The target was a thioredoxin family protein from Devosiaceae.

Target sequence: MRLSRRLFLTLGVTAGAGLAAGAGLMRAASAQVVHYEYTPEILAEFAASGSPYIVNFWASWCTTCALQQRVIGELQAESQAYLNVPVIRVDWDRERQGELVARLAIPRRSTLVLMDGEEEISRLVAETRREAIEAMFTMAI

Starting nanobody, numbered sequentially along the chain: QLQLVESGGGLVQAGGSMRLSCAASRNIGNYFMGWHRQAPGKQRELVAKIYDGRIYYADSVKGRFTISRDNTKNTVYLQMNSLKVEDTAVYYCAALNADGVEWYWGQGTQVTVSS

Predicted complex (target, then binder):
Amino acid sequence: MRLSRRLFLTLGVTAGAGLAAGAGLMRAASAQVVHYEYTPEILAEFAASGSPYIVNFWASWCTTCALQQRVIGELQAESQAYLNVPVIRVDWDRERQGELVARLAIPRRSTLVLMDGEEEISRLVAETRREAIEAMFTMAI
Amino acid sequence: QLQLVESGGGLVQAGGSMRLSCAASRNIGNYFMGWHRQAPGKQRELVAKIYDGRIYYADSVKGRFTISRDNTKNTVYLQMNSLKVEDTAVYYCAALNADGVEWYWGQGTQVTVSS
């Protein structure tokens, strides 16, 4: 007499309803920041778009900037809405004595500026706290 | 300085409706106004935001929730229709000054949706 091989035991299941599920349990490692490299043409395109955008004055050697990039990357990984906010990254070493930095009166690298068209809505200077950076993204969407 | 007071929360059956109100202690015309919620064991999430005619909704509530403001009453509303059990959370009114990064929060109001 042949026994059937089709028996799957699903242990059913006293899967306790996980009453406590933190959203952070599923977080992947921070992705790199999704961004556009600054050119005057890229900035002009977003200024004409009718939607807010962020200008990020950044340098690769800047530790404050690295902390900001980590926060931005986490926000983008966690929220499609935040991912959709354009981030234009401006190379501080190339642009610090240029027209954009002068016109916006940017005091240092690690500056984030929220723009809508030609209007500045808000800025963060050397700010690394997640709550503050997320506020800028919240204002942009 | 800016004070926000929520009202309108409580218990509701799935499929039902509820309206939350947030009264502000002063003029809110220059503030990004929004509703956030926090379910047990989850991070607080933005549900809806209104500023200068621009409105955002989280995907989970689009078509069911409506944010509005009445500047003459310094009040923001969240109309919640077709409520689901997963909408159960503490709902917070929030304001963010357009000139800064300063958050103002209400005390929160519990919304419980039972099946």

All structures and outcomes described here were computed by a prediction model, and real binding may differ.

The first design made two swaps in the binder's CDR2, Arg54Phe and Tyr56Thr. Arg54 had hydrogen-bonded to the backbone of target Gly50 and rested on target Pro52, while Tyr56 had lain against target Ala81 and Ile141. Relative to the starting template, predicted affinity was lowered, and the swaps were dropped. No reliable binding pose emerged. Losing either the arginine's hydrogen bond or the tyrosine's ring could have been responsible.

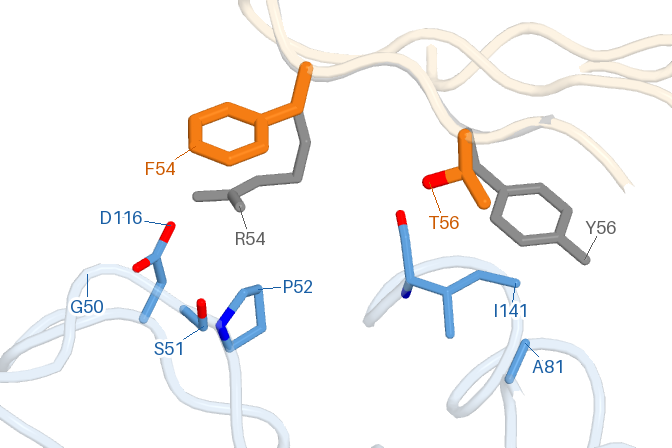
Arg54Phe and Tyr56Thr laid onto the template's pose, with old side chains in gray, new ones in orange and target residues, including Gly50, Pro52, Ala81 and Ile141, in blue. Throughout, dashed lines are the polar contacts of just the one model drawn; only those that persist from model to model count as bonds in the text.

Trp103Tyr changed a CDR3 residue that had packed against Ala135 and Thr138 on a target helix. Predicted binding moved downward, and Trp103 stayed. The variant could not be placed with confidence. Tyrosine is still aromatic, but its smaller ring probably covered this helix face less well.

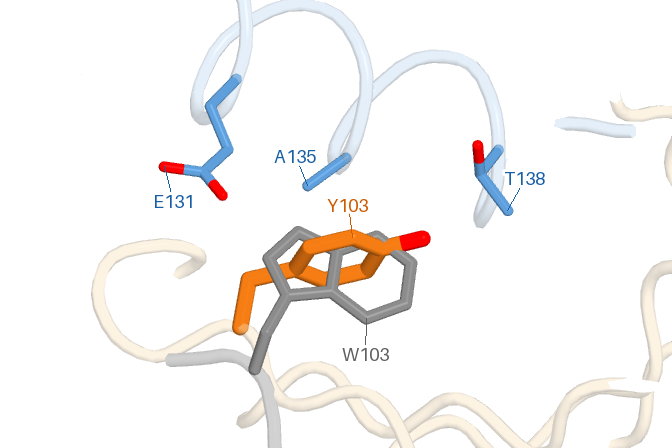
Trp103Tyr with target Glu131, Ala135 and Thr138.

The next design combined Phe32Leu in CDR1 with Tyr56Ile in CDR2. Phe32 had contacted target Ile121 and Met139, and Tyr56 target Ala81 and Ile141. The change was predicted to hurt binding and was set aside. The pose was too uncertain to show new contacts. Both swaps traded an aromatic ring for a smaller aliphatic group, suggesting that hydrophobicity alone was not enough in at least one of these positions.

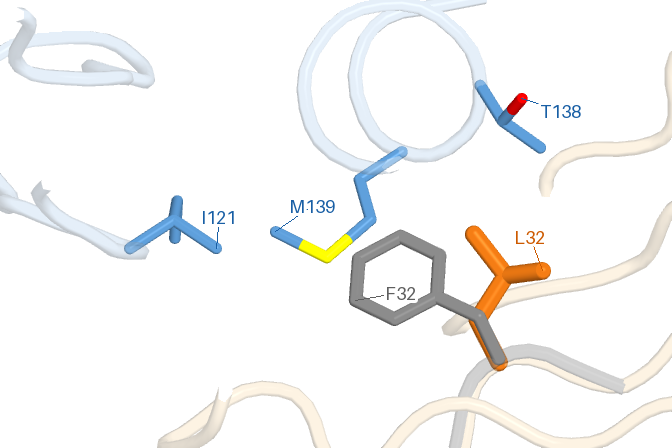
Phe32Leu laid onto the template's pose, with target Ile121, Thr138 and Met139.

Arg54Pro in CDR2 was paired with Gly100Ala in CDR3. Arg54 had engaged the target loop at Gly50 and Pro52, whereas Gly100 had only grazed target Ser122 and Met139. The model judged this a probably worse binder, so the template was unchanged. No dependable pose was found. Proline cannot donate the arginine's hydrogen bond and also restricts the backbone, which may explain the result, although a cost from Ala100 could not be excluded.

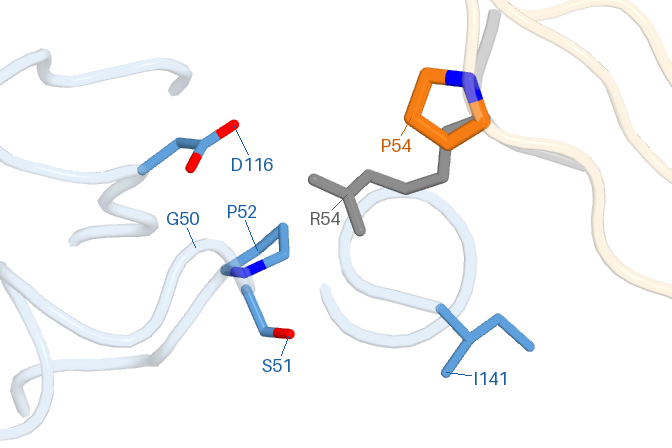
Arg54Pro laid onto the template's pose, with target Gly50, Pro52 and Asp116.

Asp52Arg reversed the charge of a CDR2 residue that had made no consistent contact with the target. The variant was predicted to bind more strongly and became the template. Arg52 formed a salt bridge with Glu119 on a target strand. The gain likely came from offering this acidic residue a long, positive partner in place of a short side chain of like charge.

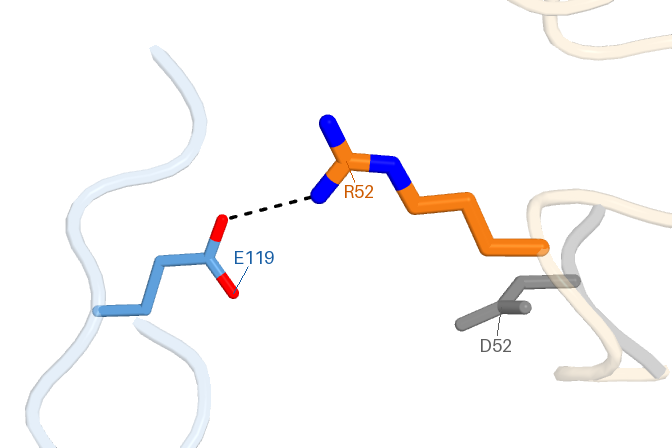
Asp52Arg with target Glu119.

On the Arg52 template, Lys49Thr in CDR2 was combined with Trp103Ser in CDR3. Lys49 had hydrogen-bonded to the backbone of target Met139 and Ile141, at the end of the target chain, and Trp103 had leaned on target Thr138. The swaps made predicted binding far weaker and were discarded. The model settled on no clear pose. Threonine was probably too short to reach the same backbone atoms, and serine offered little of the tryptophan's surface, but the two costs could not be separated.

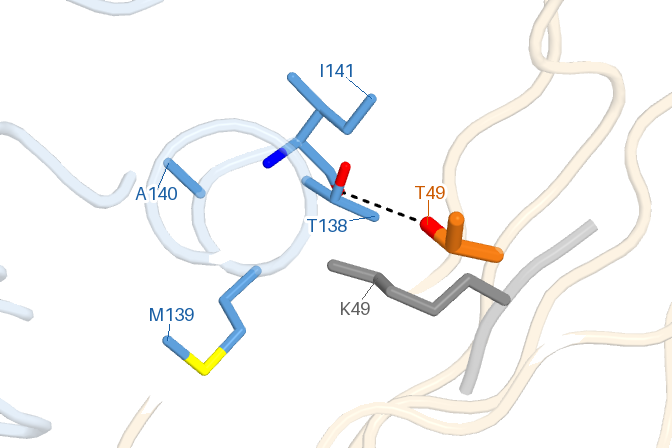
Lys49Thr with target Thr138, Met139, Ala140 and Ile141.

Ala98Thr and Val101Leu enlarged two CDR3 side chains. Ala98 had brushed target Ile121, Ser122 and Met139, and Val101 had sat against target Ala132. Relative to the template, predicted affinity was neither clearly raised nor lowered, and the swaps were not kept. Thr98 made a backbone hydrogen bond to target Ser122 and packed against Met139. Leu101 reached target Leu124 and Met136, and binder Phe32 picked up target Thr138. The loop apparently had room for both, though the contacts did not explain why nothing was gained.

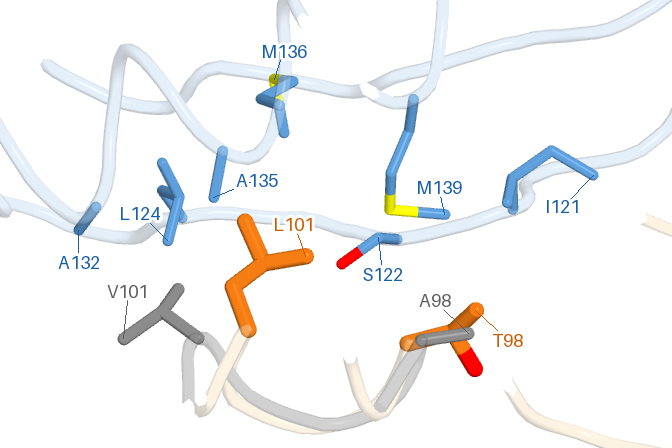
Val101Leu and Ala98Thr with target Ser122, Leu124, Ala132, Met136 and Met139.

Tyr56Leu altered only the CDR2 tyrosine that had rested on target Ala81 and Ile141. Predicted binding went sharply downward, and Tyr56 was retained. There was no trustworthy pose to inspect. This single swap showed that the position mattered in its own right, and it agreed with the paired designs carrying threonine or isoleucine there. A long, flat ring probably fitted against target Ile141 in a way these shorter, branched side chains could not.

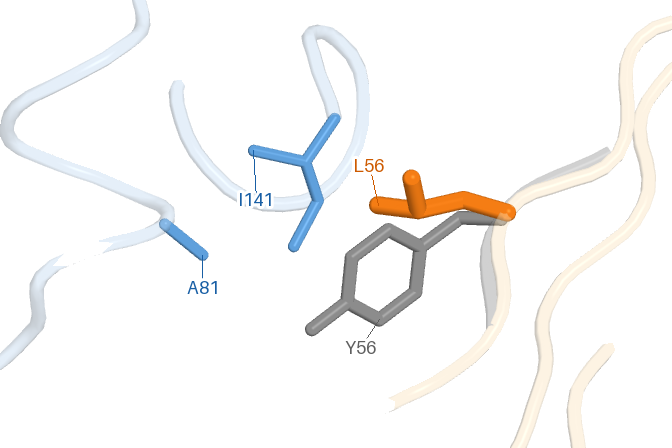
Tyr56Leu laid onto the template's pose, with target Ala81 and Ile141.

Val101Asp replaced the CDR3 valine that had touched target Ala132. The change was predicted to hurt binding badly and was rejected. The binder's placement became uncertain. Since leucine had been tolerated here alongside Thr98, the likely problem was charge: a carboxylate gives up favorable contact with water when pressed against a nonpolar patch.

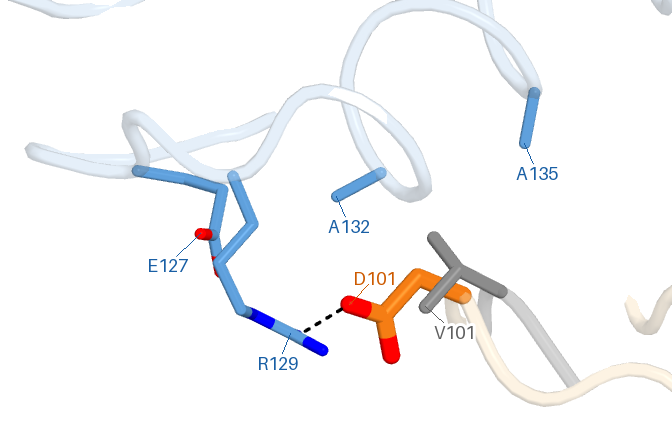
Val101Asp with target Glu127, Arg129, Ala132 and Ala135.

Ala98Pro and Asp99Lys changed neighboring CDR3 residues. Ala98 had lightly touched target Ile121, Ser122 and Met139, and Asp99 had lacked a steady partner. The model marked this as probably a far better binder, and both swaps joined Arg52 in the template. Pro98 packed against target Ile121 and made a backbone hydrogen bond to Ser122. Lys99 just skimmed target Ile121, and binder Val101 gained target Met139. Thr98 had made a similar hydrogen bond without an overall gain, so that bond alone seemed insufficient. Proline may have stiffened the loop in a useful shape, lysine may have suited the acidic stretch around target Glu119, or both may have contributed.

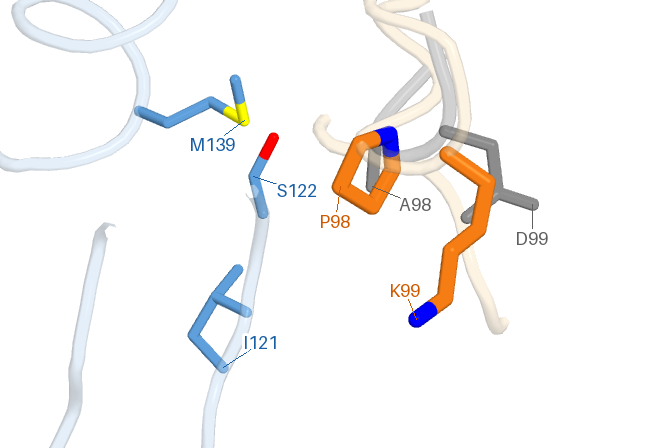
Ala98Pro and Asp99Lys with target Ile121, Ser122 and Met139.

Phe32Leu in CDR1 was then paired with Tyr51Val in CDR2. Phe32 had covered target Ile121 and Met139, while Tyr51 had made only glancing contact with target Ile121. The variant was expected to bind much less strongly and was not carried forward. Leu32 lay against target Thr138 and Met139, and Val51 also met Met139. Binder Lys49, Arg52 and Val101 gained packing, but Pro98 lost its hold on target Ile121 and Ser122, and Arg54 lost a salt bridge that the template had made with target Asp116. Removing the two rings seemed to shift the binder's seating, with neither swap isolated as the cause.

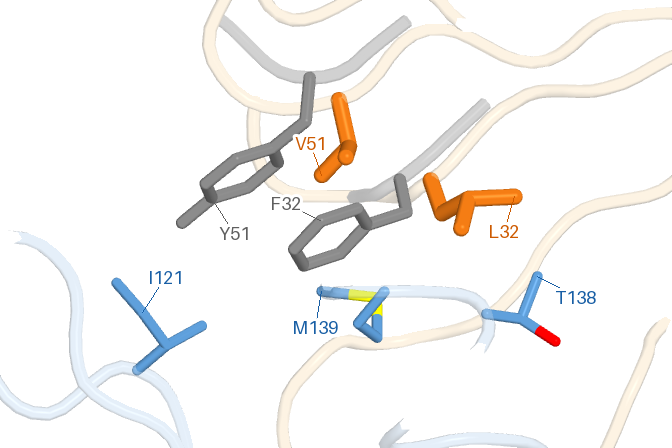
Phe32Leu and Tyr51Val with target Ile121, Thr138 and Met139.

Another design combined Arg52Gly in CDR2 with Pro98Ala in CDR3. Arg52 had paired with target Glu119, and Pro98 had contacted target Ile121 while hydrogen-bonding through its backbone to Ser122. The swaps made modelled binding far weaker, so the template stood. Gly52 had no stable contact. Ala98 kept the hydrogen bond but packed against target Met139 instead of Ile121, and binder Val101 gained target Ala132. The missing salt bridge and greater flexibility in both loops were plausible causes.

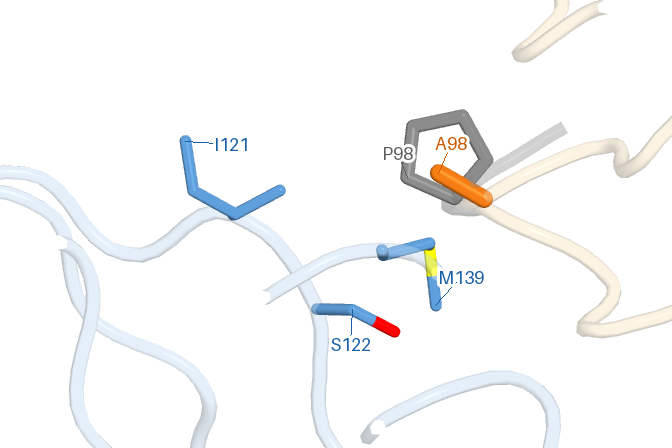
Pro98Ala with target Ile121, Ser122 and Met139.

Leu96Ile moved the branch point of a CDR3 side chain that had sat against target Ala135 and Met139. Relative to the template, computed affinity was about level, and Leu96 stayed. Ile96 kept both partners and added target Thr138. Binder Val101 gained target Ala132, and Trp103 packed against target Glu131 and hydrogen-bonded to its backbone, while Lys49 lost a hydrogen bond to the backbone of target Thr138. These rearrangements may have offset one another, with either aliphatic residue suiting the site.

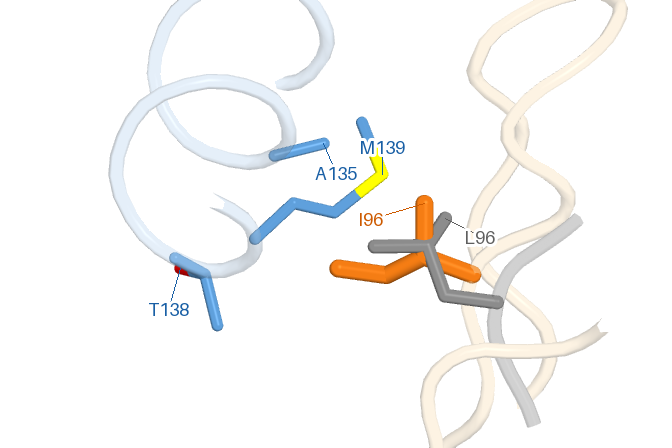
Leu96Ile with target Ala135, Thr138 and Met139.

Lys49Tyr replaced the CDR2 lysine that had hydrogen-bonded to the backbone of target Thr138, Met139 and Ile141. The predicted direction of binding was downward, and the lysine was kept. Tyr49 still bonded to the backbone of target Met139 and Ile141 and packed against Ile141, but the Thr138 bond was gone. Binder Arg54 also gave up its bonds to target Gly50 and Asp116 for one to the Met139 backbone. A flexible, positive side chain probably suited this cluster of carbonyls better, and the ring may have displaced Arg54.

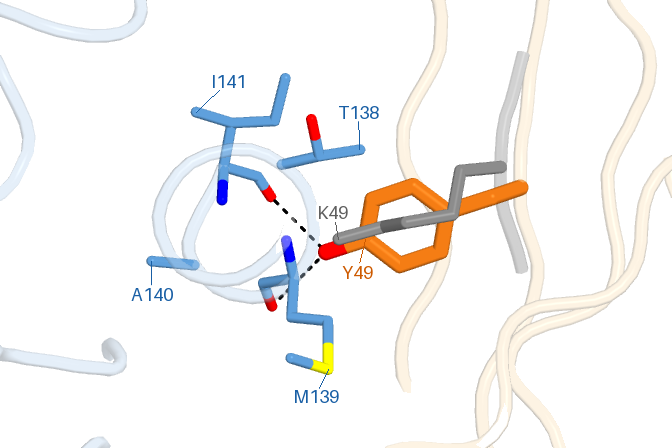
Lys49Tyr with target Thr138, Met139, Ala140 and Ile141.

Pro98Thr and Trp103Ile came together in CDR3. Pro98 had engaged target Ile121 and Ser122, and Trp103 had covered target Ala135 and Thr138. The change was predicted to hurt binding severely and was dropped. Thr98 kept the backbone bond to target Ser122 but lost Ile121, while Ile103 touched target Glu131 and Ala135 but no longer Thr138. Binder Leu46 gained target Thr138, and Val101 exchanged target Met139 for Ala132. Threonine at 98 may have undone the proline's stiffening, and isoleucine, like the other replacements for Trp103, probably covered too little of the helix.

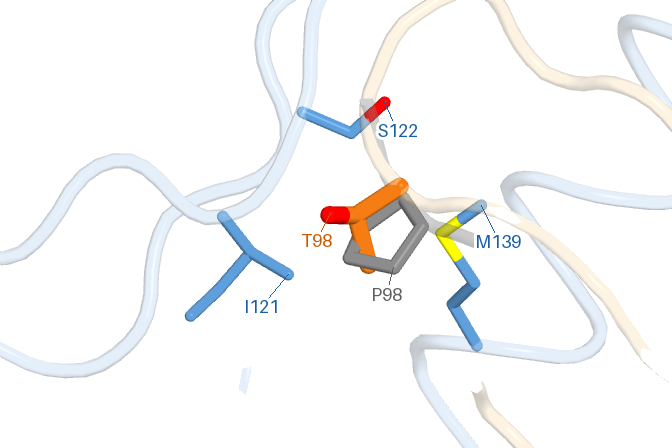
Pro98Thr with target Ile121, Ser122 and Met139.

Asn97Asp and Gly100Leu changed two CDR3 residues that had no lasting target contact in the template. The model rated this a probably better binder, and both swaps were adopted. Asp97 only grazed target Met139, Leu100 found no steady partner, and binder Val101 gained target Ala132. That last contact had also appeared in poorer designs, so the contacts did not explain the improvement. An effect on loop shape was possible.

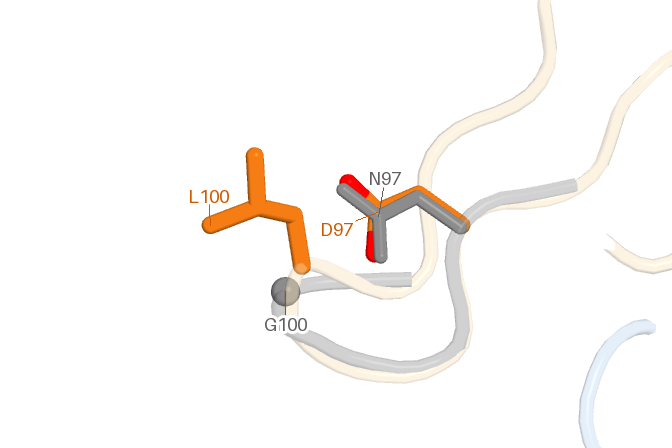
Asn97Asp and Gly100Leu, with no target residue close enough to be drawn.

This design was the best overall and was predicted to bind far better than the start. It carried Asp52Arg, Asn97Asp, Ala98Pro, Asp99Lys and Gly100Leu.

Final sequence: QLQLVESGGGLVQAGGSMRLSCAASRNIGNYFMGWHRQAPGKQRELVAKIYRGRIYYADSVKGRFTISRDNTKNTVYLQMNSLKVEDTAVYYCAALDPKLVEWYWGQGTQVTVSS

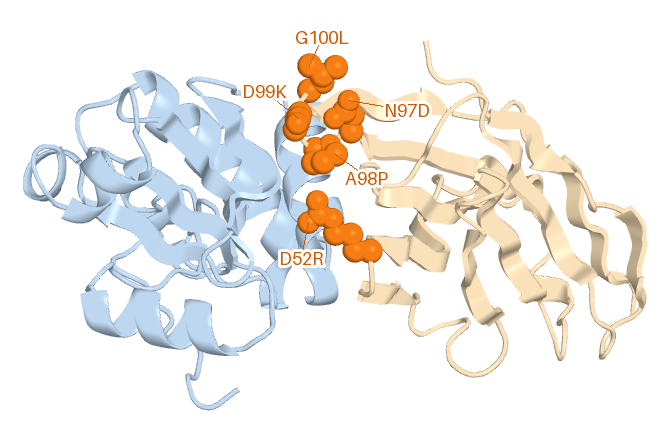
The whole final complex, with the target in pale blue, the binder in pale orange and side chains that differ from the start as orange spheres.

The predictions favored a binder that covered the nonpolar surface around target Ile121, Ala135, Met139 and Ile141. Single swaps supported large aromatic side chains at binder Tyr56 and Trp103, and paired swaps suggested the same for Phe32. Aliphatic residues suited binder positions 96 and 101, with some freedom of shape, and framework Leu46 added contact with target Ile141. Around this surface, the model preferred long, positive CDR2 side chains: Lys49 for the backbone at the target's C-terminus, Arg52 for target Glu119 and, on less direct evidence, Arg54 for target Gly50 and Asp116. In CDR3 it favored Pro98, bonded to target Ser122, together with Lys99, and Asp97 together with Leu100, each supported only as a pair. The predictions argued against shrinking the aromatic residues, replacing the positive CDR2 side chains or putting a negative charge at binder position 101.